Q: The target is a bacterial DUF2958 domain-containing protein: MTVNDLEVSTFQKRPCYRYIRTADKLPALGSGARVARVKLFDPCSGWTWYLAEYDPETRQAYGVVVGKETEQGYFDMGELVSHRSNGFGLPIERDLHWTPCPLSEIAGAS
The starting binder is a nanobody, numbered sequentially rather than by an antibody scheme: QVQLQESGGGLVQPGGSLRLSCAASGTNSGLYTAGWYRQAPGKERELVASIGFLGRTKYAESVEGRFTISRDNVKNTLYLQMNSLKPEDTAMYYCRDEFTRSWGQGTQVTVSS

This is the structural model for those sequences.
């Protein structure tokens, strides 16, 4: 599985990086993975996407999305990669210090 | 599970307009990422328009410039404004919550003189 179909993020005052890397070991959609291996966030809105599964062919991911509410579901990496905030045009960022953890710790599942 | 109910279909003359609505309800009723699909008799279901978490919209080439997808997060309702309708737009139109991959029951649109 290749994860190199996503655009390299270039952000002022930060090194270039990929949103998803081969080393992330993101399993395919439908695998049942329950570990958030990648954390992406919008620095302007605070919306956050935690990825547990990813299909590089369709660019679809599964995981937890934290916005107005916290929910699990499918989302489009094409949208996230292309997003730029109003004003300064800031991209979605990858949390470079993220350590994989169970989705249940994020969703607040008791 | 989200429950989706489409409305607004009907019979319209070529060149006319219709506005479809899809009301969402249930425990996960956000329509945070959603789309409209259509299926004409004897054809496969195809994506017509979609809207994502961040408001990014996509349209099938056949409807771009004529159809507009929009969303009202207060009412949990997805819309499809269909202008300049053509006979080839005749189909059953379905709402889909892409986040949960749930379907509505559909509403019929018929464009005929």
């Amino acid at each position: 599985m290749t994860v190199n179909d996503l655009e390299v993020s270039t952000f002022q005052k930060r090194p270039c990086y990929r949103y998803i890397r081969t080393a992330d070991k993101l399993p395919a959609l439908g695998s049942g993975a329950r570990v958030a291996r990648v954390k992406l966030f919008d620095p302007c809105s605070g919306w956050t996407w935690y990825l547990a599964e990813y299909d590089p062919e369709t660019r679809q991911a599964y995981g937890v999305v934290v916005g107005k509410e916290t929910e699990q579901g499918y989302f489009d990496m094409g949208e996230l990669v292309s997003h730029r905030s109003n004003g300064f045009g800031l991209p979605i960022e990858r949390d470079l210090h993220w350590t994989p953890c169970p989705l249940s710790e994020i969703a607040g599942a008791s | 599970q989200v429950q989706l109910q489409e409305s607004g279909g009907g019979l319209v003359q070529p060149g006319g307009s219709l506005r479809l609505s899809c009301a969402a309800s249930g425990t996960n009723s956000g329509l945070y990422t959603a789309g409209w699909y259509r299926q004409a008799p004897g054809k496969e279901r195809e994506l017509v328009a979609s809207i994502g978490f961040l408001g990014r919209t996509k349209y099938a080439e056949s409807v771009e410039g004529r159809f507009t997808i929009s969303r009202d997060n207060v009412k949990n309702t997805l819309y499809l404004q269909m202008n300049s309708l053509k006979p080839e737009d005749t189909a059953m139109y379905y709402c889909r919550d892409e986040f949960t991959r749930s379907w509505g029951q559909g509403t019929q649109v018929t464009v005929s003189s």
How does it sit?

A: Every structure and outcome here is computed, not measured. In the binder's CDR2, Phe53 and Leu54 cover a largely aromatic target patch and hydrogen-bond through their backbones to target Glu79, while Lys58 forms a salt bridge with target Asp76. From CDR3, Phe99 and Arg101 lie along the target strand carrying Tyr74. Each step makes substitutions in the parent, the best binder so far.

Q: Binder Phe53 rests on target Trp47, Val65 and Phe75, and binder Phe99 on target Val65 and Glu71 to Gly73. Does p.Phe53Leu + p.Phe99Ile improve affinity?

A: No, predicted affinity drops. No reliable pose emerges, so any reason is a guess: aliphatic side chains may cover these surfaces less well than rings.

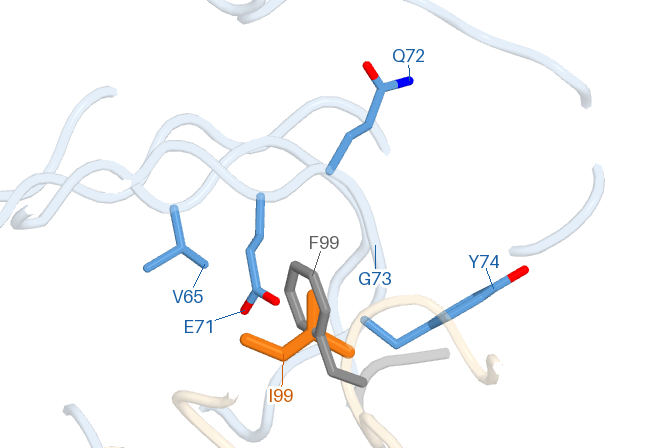
The p.Phe99Ile substitution near target Val65 and Glu71 to Tyr74, with the old side chain gray, the new one orange and target residues blue. Each close-up shows one of several predicted models, with close polar atoms joined by dashes; some don't hold up in repeat predictions, and the text doesn't count them.

Q: In the binder, Leu31 has no steady partner, and Leu54 touches target Trp49, Glu79 and His83. Would p.Leu31Arg + p.Leu54Phe outcompete the parent?

A: Yes, by a wide predicted margin, and it becomes the parent. Arg31 lies against target Trp47, and Phe54 additionally reaches target Leu80. Binder Ser29 and Tyr32 also engage, while Phe53 leaves target Val65 and Phe75. Both new side chains suit tryptophan neighbors, so either could be responsible.

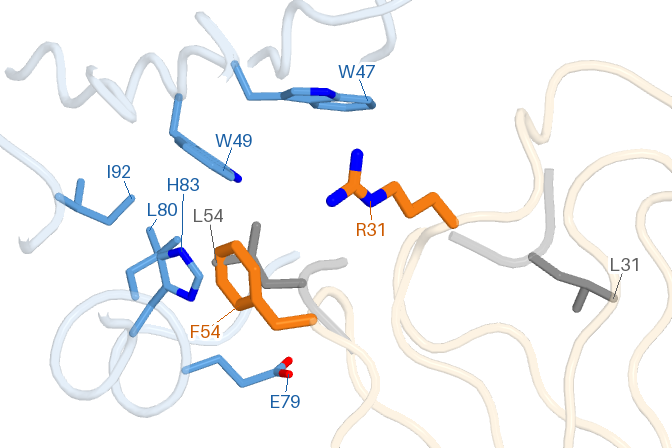
The p.Leu31Arg + p.Leu54Phe substitutions near target Trp47, Trp49, Leu80 and His83.

Q: Binder Gly52 grazes target Glu79, and Phe53 now rests on target Trp47 and Trp49. Is p.Gly52Ala + p.Phe53Leu harmful or helpful?

A: Very harmful, by prediction. Leu53 keeps the same partners and Ala52 presses on target Glu79. The added methyl may crowd the loop, or leucine may stack poorly.

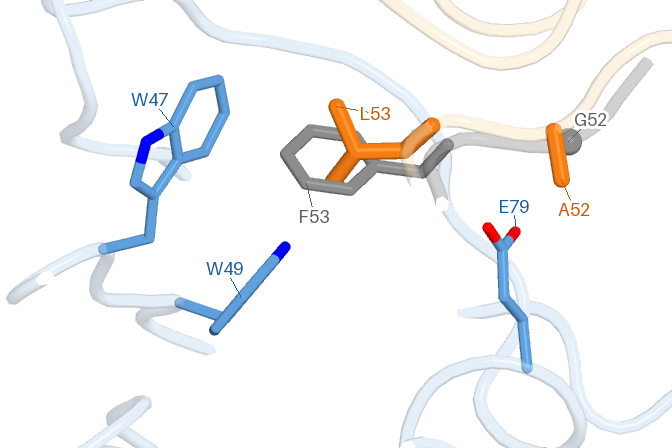
The p.Gly52Ala + p.Phe53Leu substitutions near target Trp47, Trp49 and Glu79.

Q: Binder Ser29 hydrogen-bonds to target Glu71, Phe54 sits by target Leu80, and Phe99 lines the strand. Is the binder worse after p.Ser29His + p.Phe54Leu + p.Phe99Ala?

A: Yes, it is predicted to bind far worse. His29 only brushes target Glu69, Leu54 misses target Leu80, and Ala99 keeps just a backbone bond to target Tyr74. Lost packing is a likely cause.

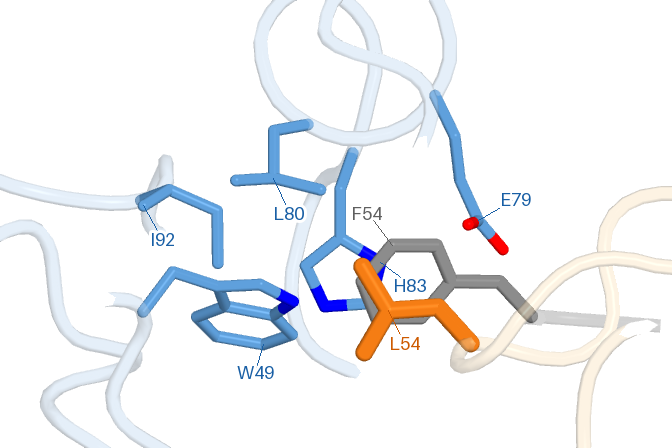
The p.Phe54Leu substitution near target Trp49, Leu80 and His83.

Q: Binder Arg56 hydrogen-bonds to target Ser82, Phe53 meets the target's tryptophans, and Phe99 its strand. Could p.Phe53Met + p.Arg56Asn + p.Phe99Gly tighten the hold?

A: No, the modelled hold is looser. Met53 shifts toward target Phe75 and Leu80, Asn56 finds no partner, and Gly99 retains only the backbone bond. Binder Tyr32 gains packing on the strand, perhaps softening the loss.

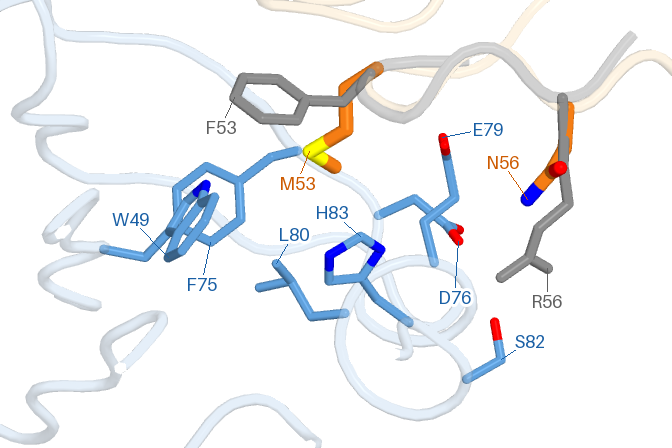
The p.Phe53Met + p.Arg56Asn substitutions near target Phe75, Leu80 and Ser82.

Q: Binder Gly52 skims target Glu79, and Phe99 covers target Val65 and the strand. Does p.Gly52Leu + p.Phe99Ala raise affinity?

A: No, computed affinity falls sharply. Leu52 leans on target Glu79, which apparently cannot make up for the missing ring and may itself crowd the site.

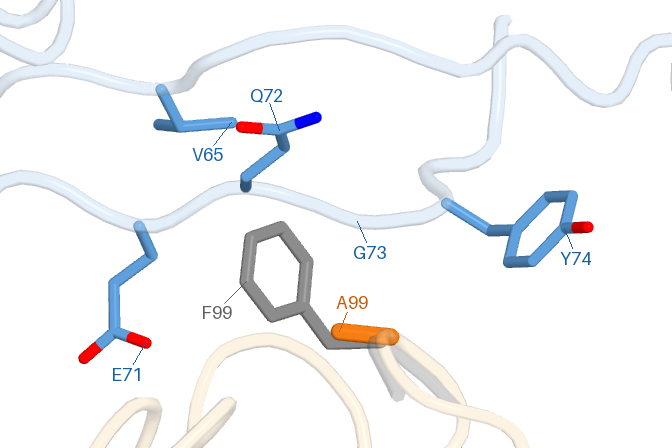
The p.Phe99Ala substitution near target Val65 and Glu71 to Tyr74.

Q: Binder Tyr32 touches target Val65 and bonds to Glu71, Gly52 borders target Glu79, and Phe54 meets target Trp49 and His83. Would p.Tyr32Asn + p.Gly52Val + p.Phe54Tyr beat the parent?

A: No, it is expected to lose heavily. The model settles on no dependable pose, leaving the cause open.

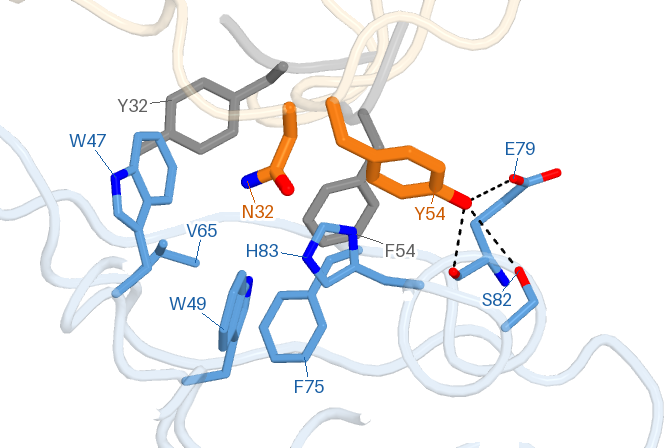
The p.Tyr32Asn + p.Phe54Tyr substitutions near target Trp49, Val65 and His83.

Q: Binder Phe54 reaches target Leu80, and Arg56 bonds to target Ser82. Does p.Phe54Leu + p.Arg56Leu harm or help?

A: It harms predicted binding greatly. Both leucines make backbone bonds to target Glu79, but the Leu80 contact goes. Since position 31 is unchanged, this hints that the ring at 54 matters, though Leu56 may share the blame.

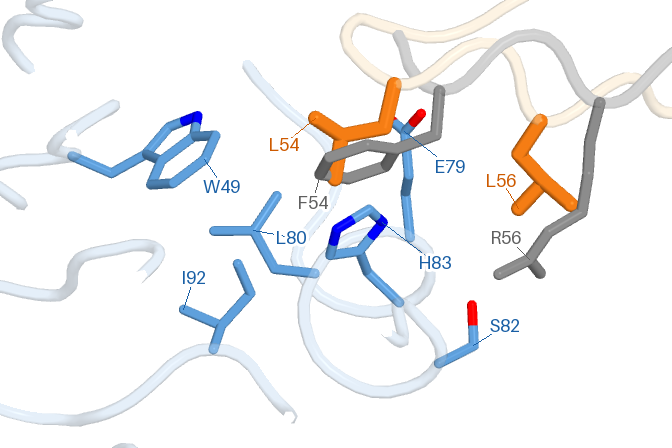
The p.Phe54Leu + p.Arg56Leu substitutions near target Glu79, Leu80 and Ser82.

Q: Binder Ser29 and Thr33 bond to target Glu71 and Glu79 respectively, and Arg31 lies on target Trp47. Is binding worse with p.Ser29Thr + p.Arg31Gln + p.Thr33Ala?

A: No, it is predicted to be about the same, and the parent stays. Both bonding contacts vanish and Gln31 only skims the tryptophan, so these contacts seem dispensable.

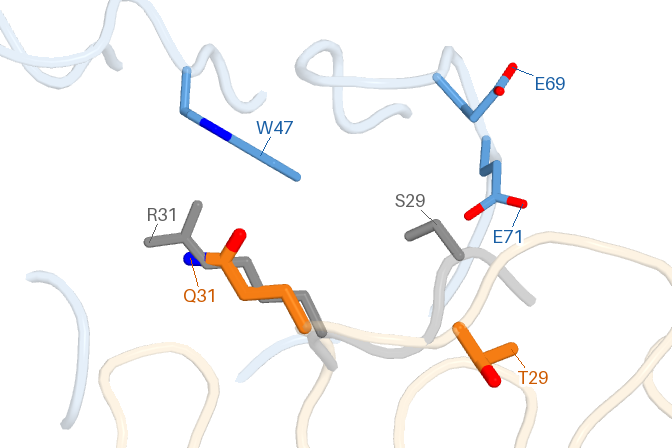
The p.Ser29Thr + p.Arg31Gln substitutions near target Trp47, Glu69 and Glu71.

Q: Binder Asn28 brushes target Glu71, and Arg56 bonds to target Ser82. Could p.Asn28His + p.Arg56His give a tighter hold?

A: No, the computed hold stays similar, and neither is kept. His28 remains peripheral and His56 has no steady partner, suggesting the Ser82 bond is worth little.

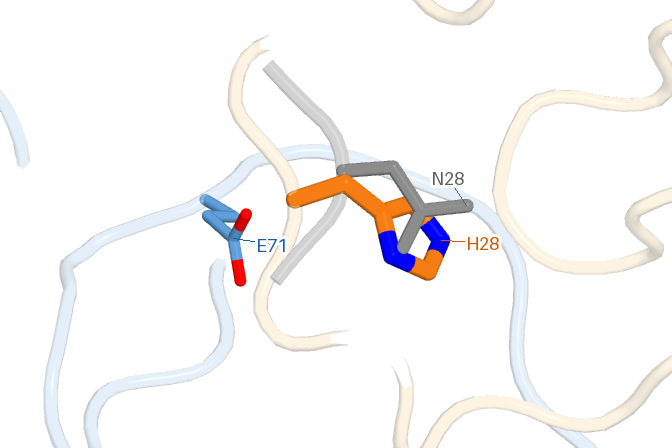
The p.Asn28His substitution near target Glu71.

Q: Binder Gly52 adjoins target Glu79, and Phe54 lies among target Trp49, Glu79, Leu80 and His83. Does p.Gly52Ala + p.Phe54Trp improve affinity?

A: No, predicted affinity drops steeply. Trp54 bonds to target His83 but leaves Glu79, and binder Phe53 loses its backbone bond there. Ala52 presses on that glutamate, so extra bulk at either position may displace the loop.

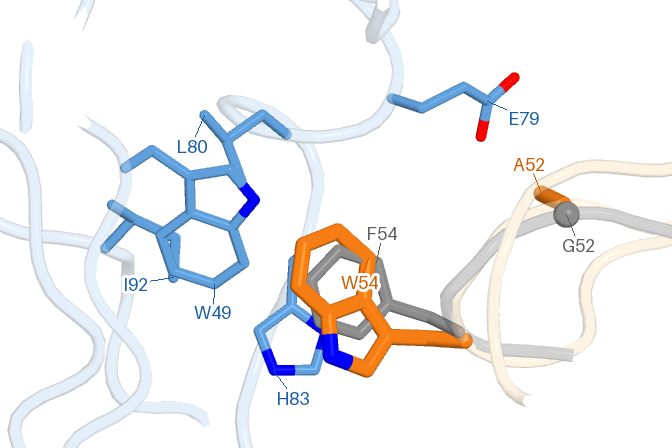
The p.Gly52Ala + p.Phe54Trp substitutions near target Trp49, Glu79 and His83.

Q: Binder Ser29 bonds to target Glu71, Glu98 grazes target Tyr74, and Phe99 lines the strand. Would p.Ser29Lys + p.Glu98Trp + p.Phe99Gln outcompete the parent?

A: No, it is predicted to fall far behind, with no trustworthy pose. Polar glutamine may be a poor cover for target Val65.

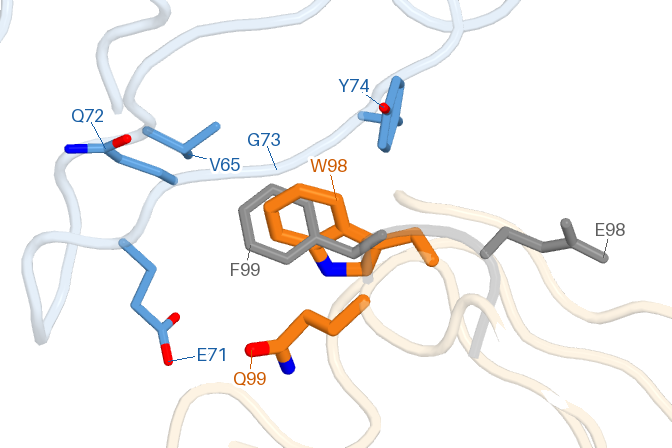
The p.Glu98Trp + p.Phe99Gln substitutions, overlaid on the parent's pose, near target Val65 and Tyr74.

Q: Binder Arg31 touches target Trp47, and Phe99 spans target Val65 and Glu71 to Tyr74. Is p.Arg31Lys + p.Phe99Tyr harmful or helpful?

A: Strongly harmful, the prediction says. Both keep their partners, and Tyr99 adds a bond to the backbone of target Glu71, but binder Ser29 and Tyr32 lose contacts. The hydroxyl may disturb CDR1, though the contacts hardly explain so large a fall.

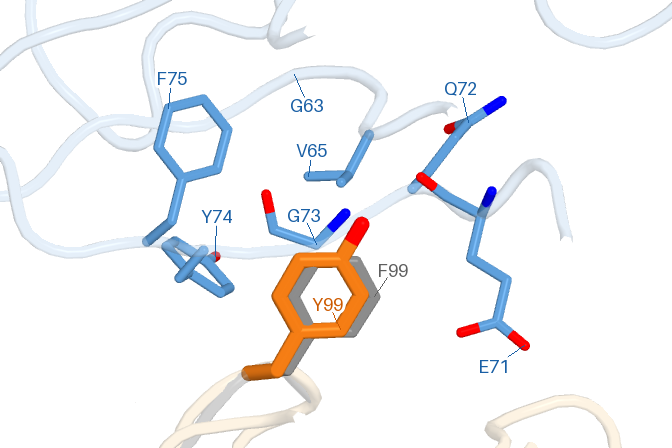
The p.Phe99Tyr substitution near target Val65 and Glu71 to Phe75.

Q: Binder Tyr32 meets target Val65 and Glu71, Phe53 the target's tryptophans, and Arg101 target Tyr74. Is the binder worse after p.Tyr32Ala + p.Phe53Tyr + p.Arg101Leu?

A: Yes, much worse in the model. Ala32 loses contact and Tyr53 moves toward target Phe75, while Leu101 still touches target Tyr74. Reduced aromatic packing plausibly contributes.

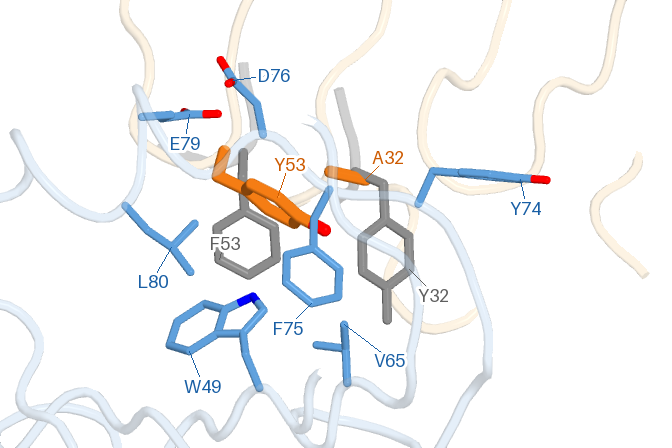
The p.Tyr32Ala + p.Phe53Tyr substitutions near target Trp49, Val65 and Phe75.

Q: Binder Thr33 bonds to target Glu79, Arg56 bonds to target Ser82, and Thr100 has no steady partner. Could p.Thr33Gly + p.Arg56Thr + p.Thr100Lys tighten the hold?

A: Yes, the predicted hold is tighter, making this the parent. Gly33 lets go, but Thr56 bonds to target Glu79 through side chain and backbone, joined by the backbones of binder Phe54 and Gly55. Lys100 bonds to the backbone of target Gln72, and Asn28 replaces Ser29 at target Glu71. Leu56 also gave backbone bonds without a gain, so the threonine hydroxyl may matter, but no substitution is isolated.

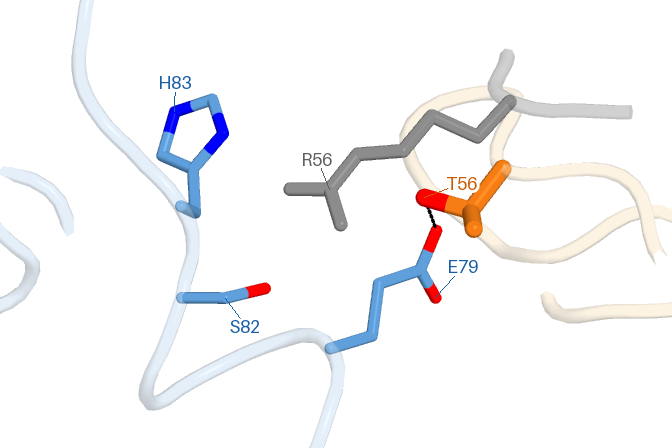
The p.Arg56Thr substitution near target Glu79, Ser82 and His83.

Q: Binder Asn28 now bonds to target Glu69 and Glu71, Arg31 skims target Trp47, and Arg101 rests on target Tyr74. Does p.Asn28Ser + p.Arg31Gly + p.Arg101Gly improve affinity?

A: No, modelled affinity drops greatly. Ser28 keeps only target Glu71, neither glycine makes steady contact, and binder Gly55 and Thr56 lose their bonds to target Glu79. The whole interface may loosen.

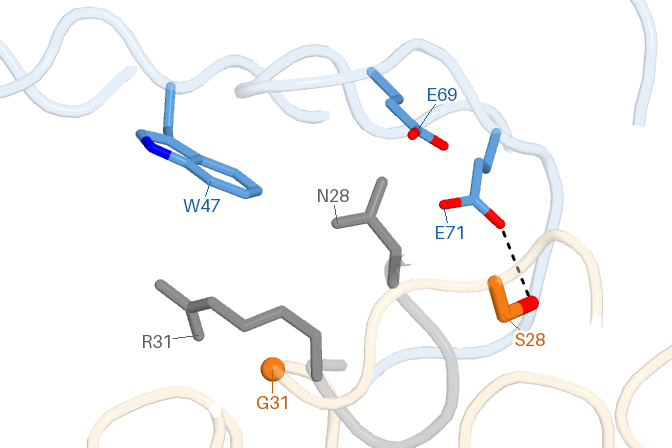
The p.Asn28Ser + p.Arg31Gly substitutions near target Trp47, Glu69 and Glu71.

Q: Binder Tyr32 touches target Trp47, Val65 and Glu71, Gly52 grazes target Glu79, and Phe99 covers the strand. Would p.Tyr32Lys + p.Gly52Leu + p.Phe99His beat the parent?

A: No, it is expected to lose badly. Lys32 and His99 both stop packing against target Glu71, while Leu52 meets target Asp76 and Glu79. Polar groups on a nonpolar patch, and a greasy one beside acids, look mismatched.

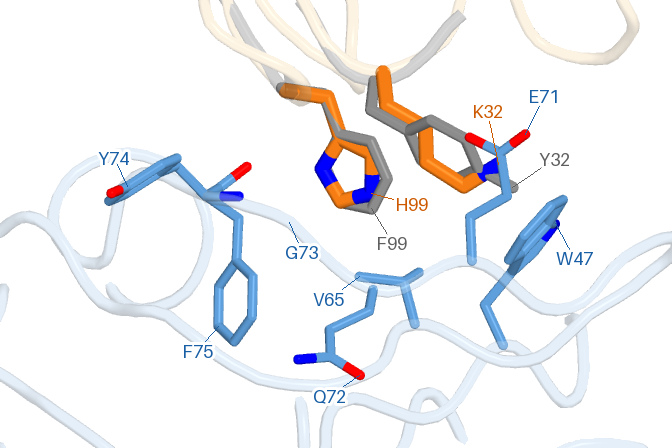
The p.Tyr32Lys + p.Phe99His substitutions near target Trp47, Val65 and Glu71.

Q: Binder Gly52 borders target Glu79, while Phe99 and Arg101 both touch target Tyr74. Does p.Gly52Lys + p.Phe99Val + p.Arg101Phe harm or help?

A: It does great harm, by prediction, and the pose is uncertain. Lysine could complement the acids, but may lack room.

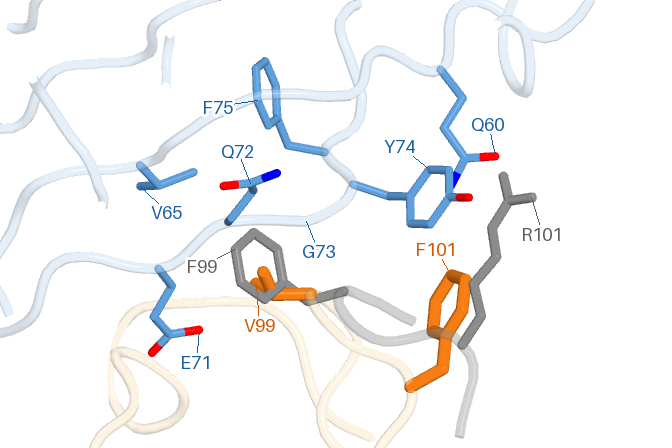
The p.Phe99Val + p.Arg101Phe substitutions near target Val65 and Tyr74.

Q: Binder Gly52 skims target Glu79, and Phe99 lies on target Val65 and Glu71 to Tyr74. Is binding worse after p.Gly52Pro + p.Phe99Asp?

A: Yes, predicted binding is far worse, without a credible pose. Proline could strain the loop, and aspartate could repel target Glu71.

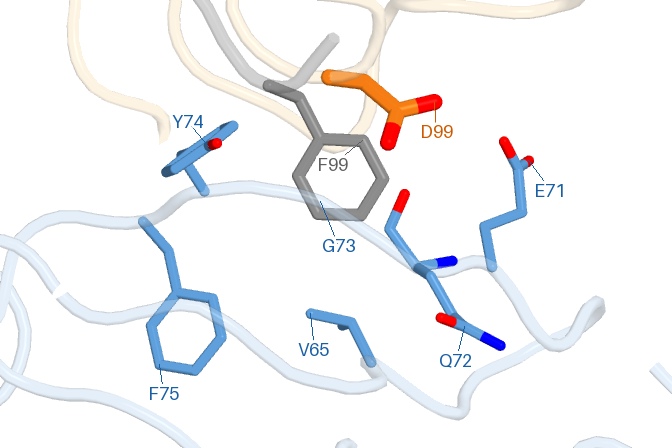
The p.Phe99Asp substitution, overlaid on the parent's pose, near target Val65 and Glu71.

Q: Which design is best overall?

A: The one carrying p.Leu31Arg + p.Thr33Gly + p.Leu54Phe + p.Arg56Thr + p.Thr100Lys, predicted to bind far better than the start, with a confidently modelled interface: QVQLQESGGGLVQPGGSLRLSCAASGTNSGRYGAGWYRQAPGKERELVASIGFFGTTKYAESVEGRFTISRDNVKNTLYLQMNSLKPEDTAMYYCRDEFKRSWGQGTQVTVSS

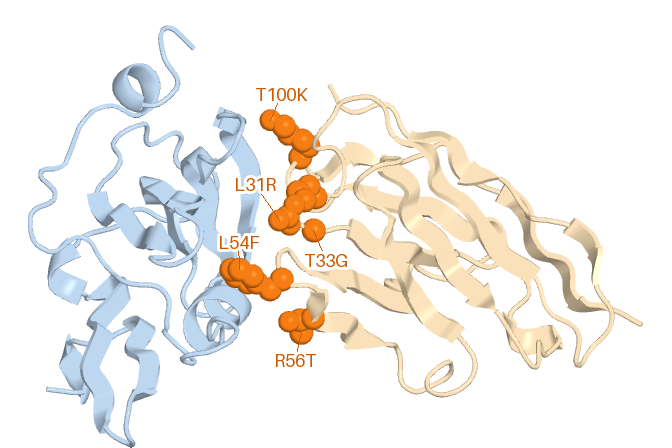
The final complex, with the target pale blue, the binder pale orange and side chains that differ from the start as orange spheres.

Q: What does this target want from a binder?

A: The predictions favor aromatic packing: binder Phe53 and Phe54 against target Trp47, Trp49, Leu80 and His83, Tyr32 on target Val65, and Phe99 along the strand, backbone-bonded to target Tyr74. They also favor hydrogen-bond donors around target Glu79, supplied by the binder's backbone at 53 to 56 and by Thr56. Binder Asn28, Lys100 and Arg101 add edge contacts, while positions 29 and 33 seem more forgiving.

They disfavor any side chain tried at binder Gly52, and replacing those aromatics, even with other rings. Because substitutions always came in groups, these preferences are inferred from recurring patterns.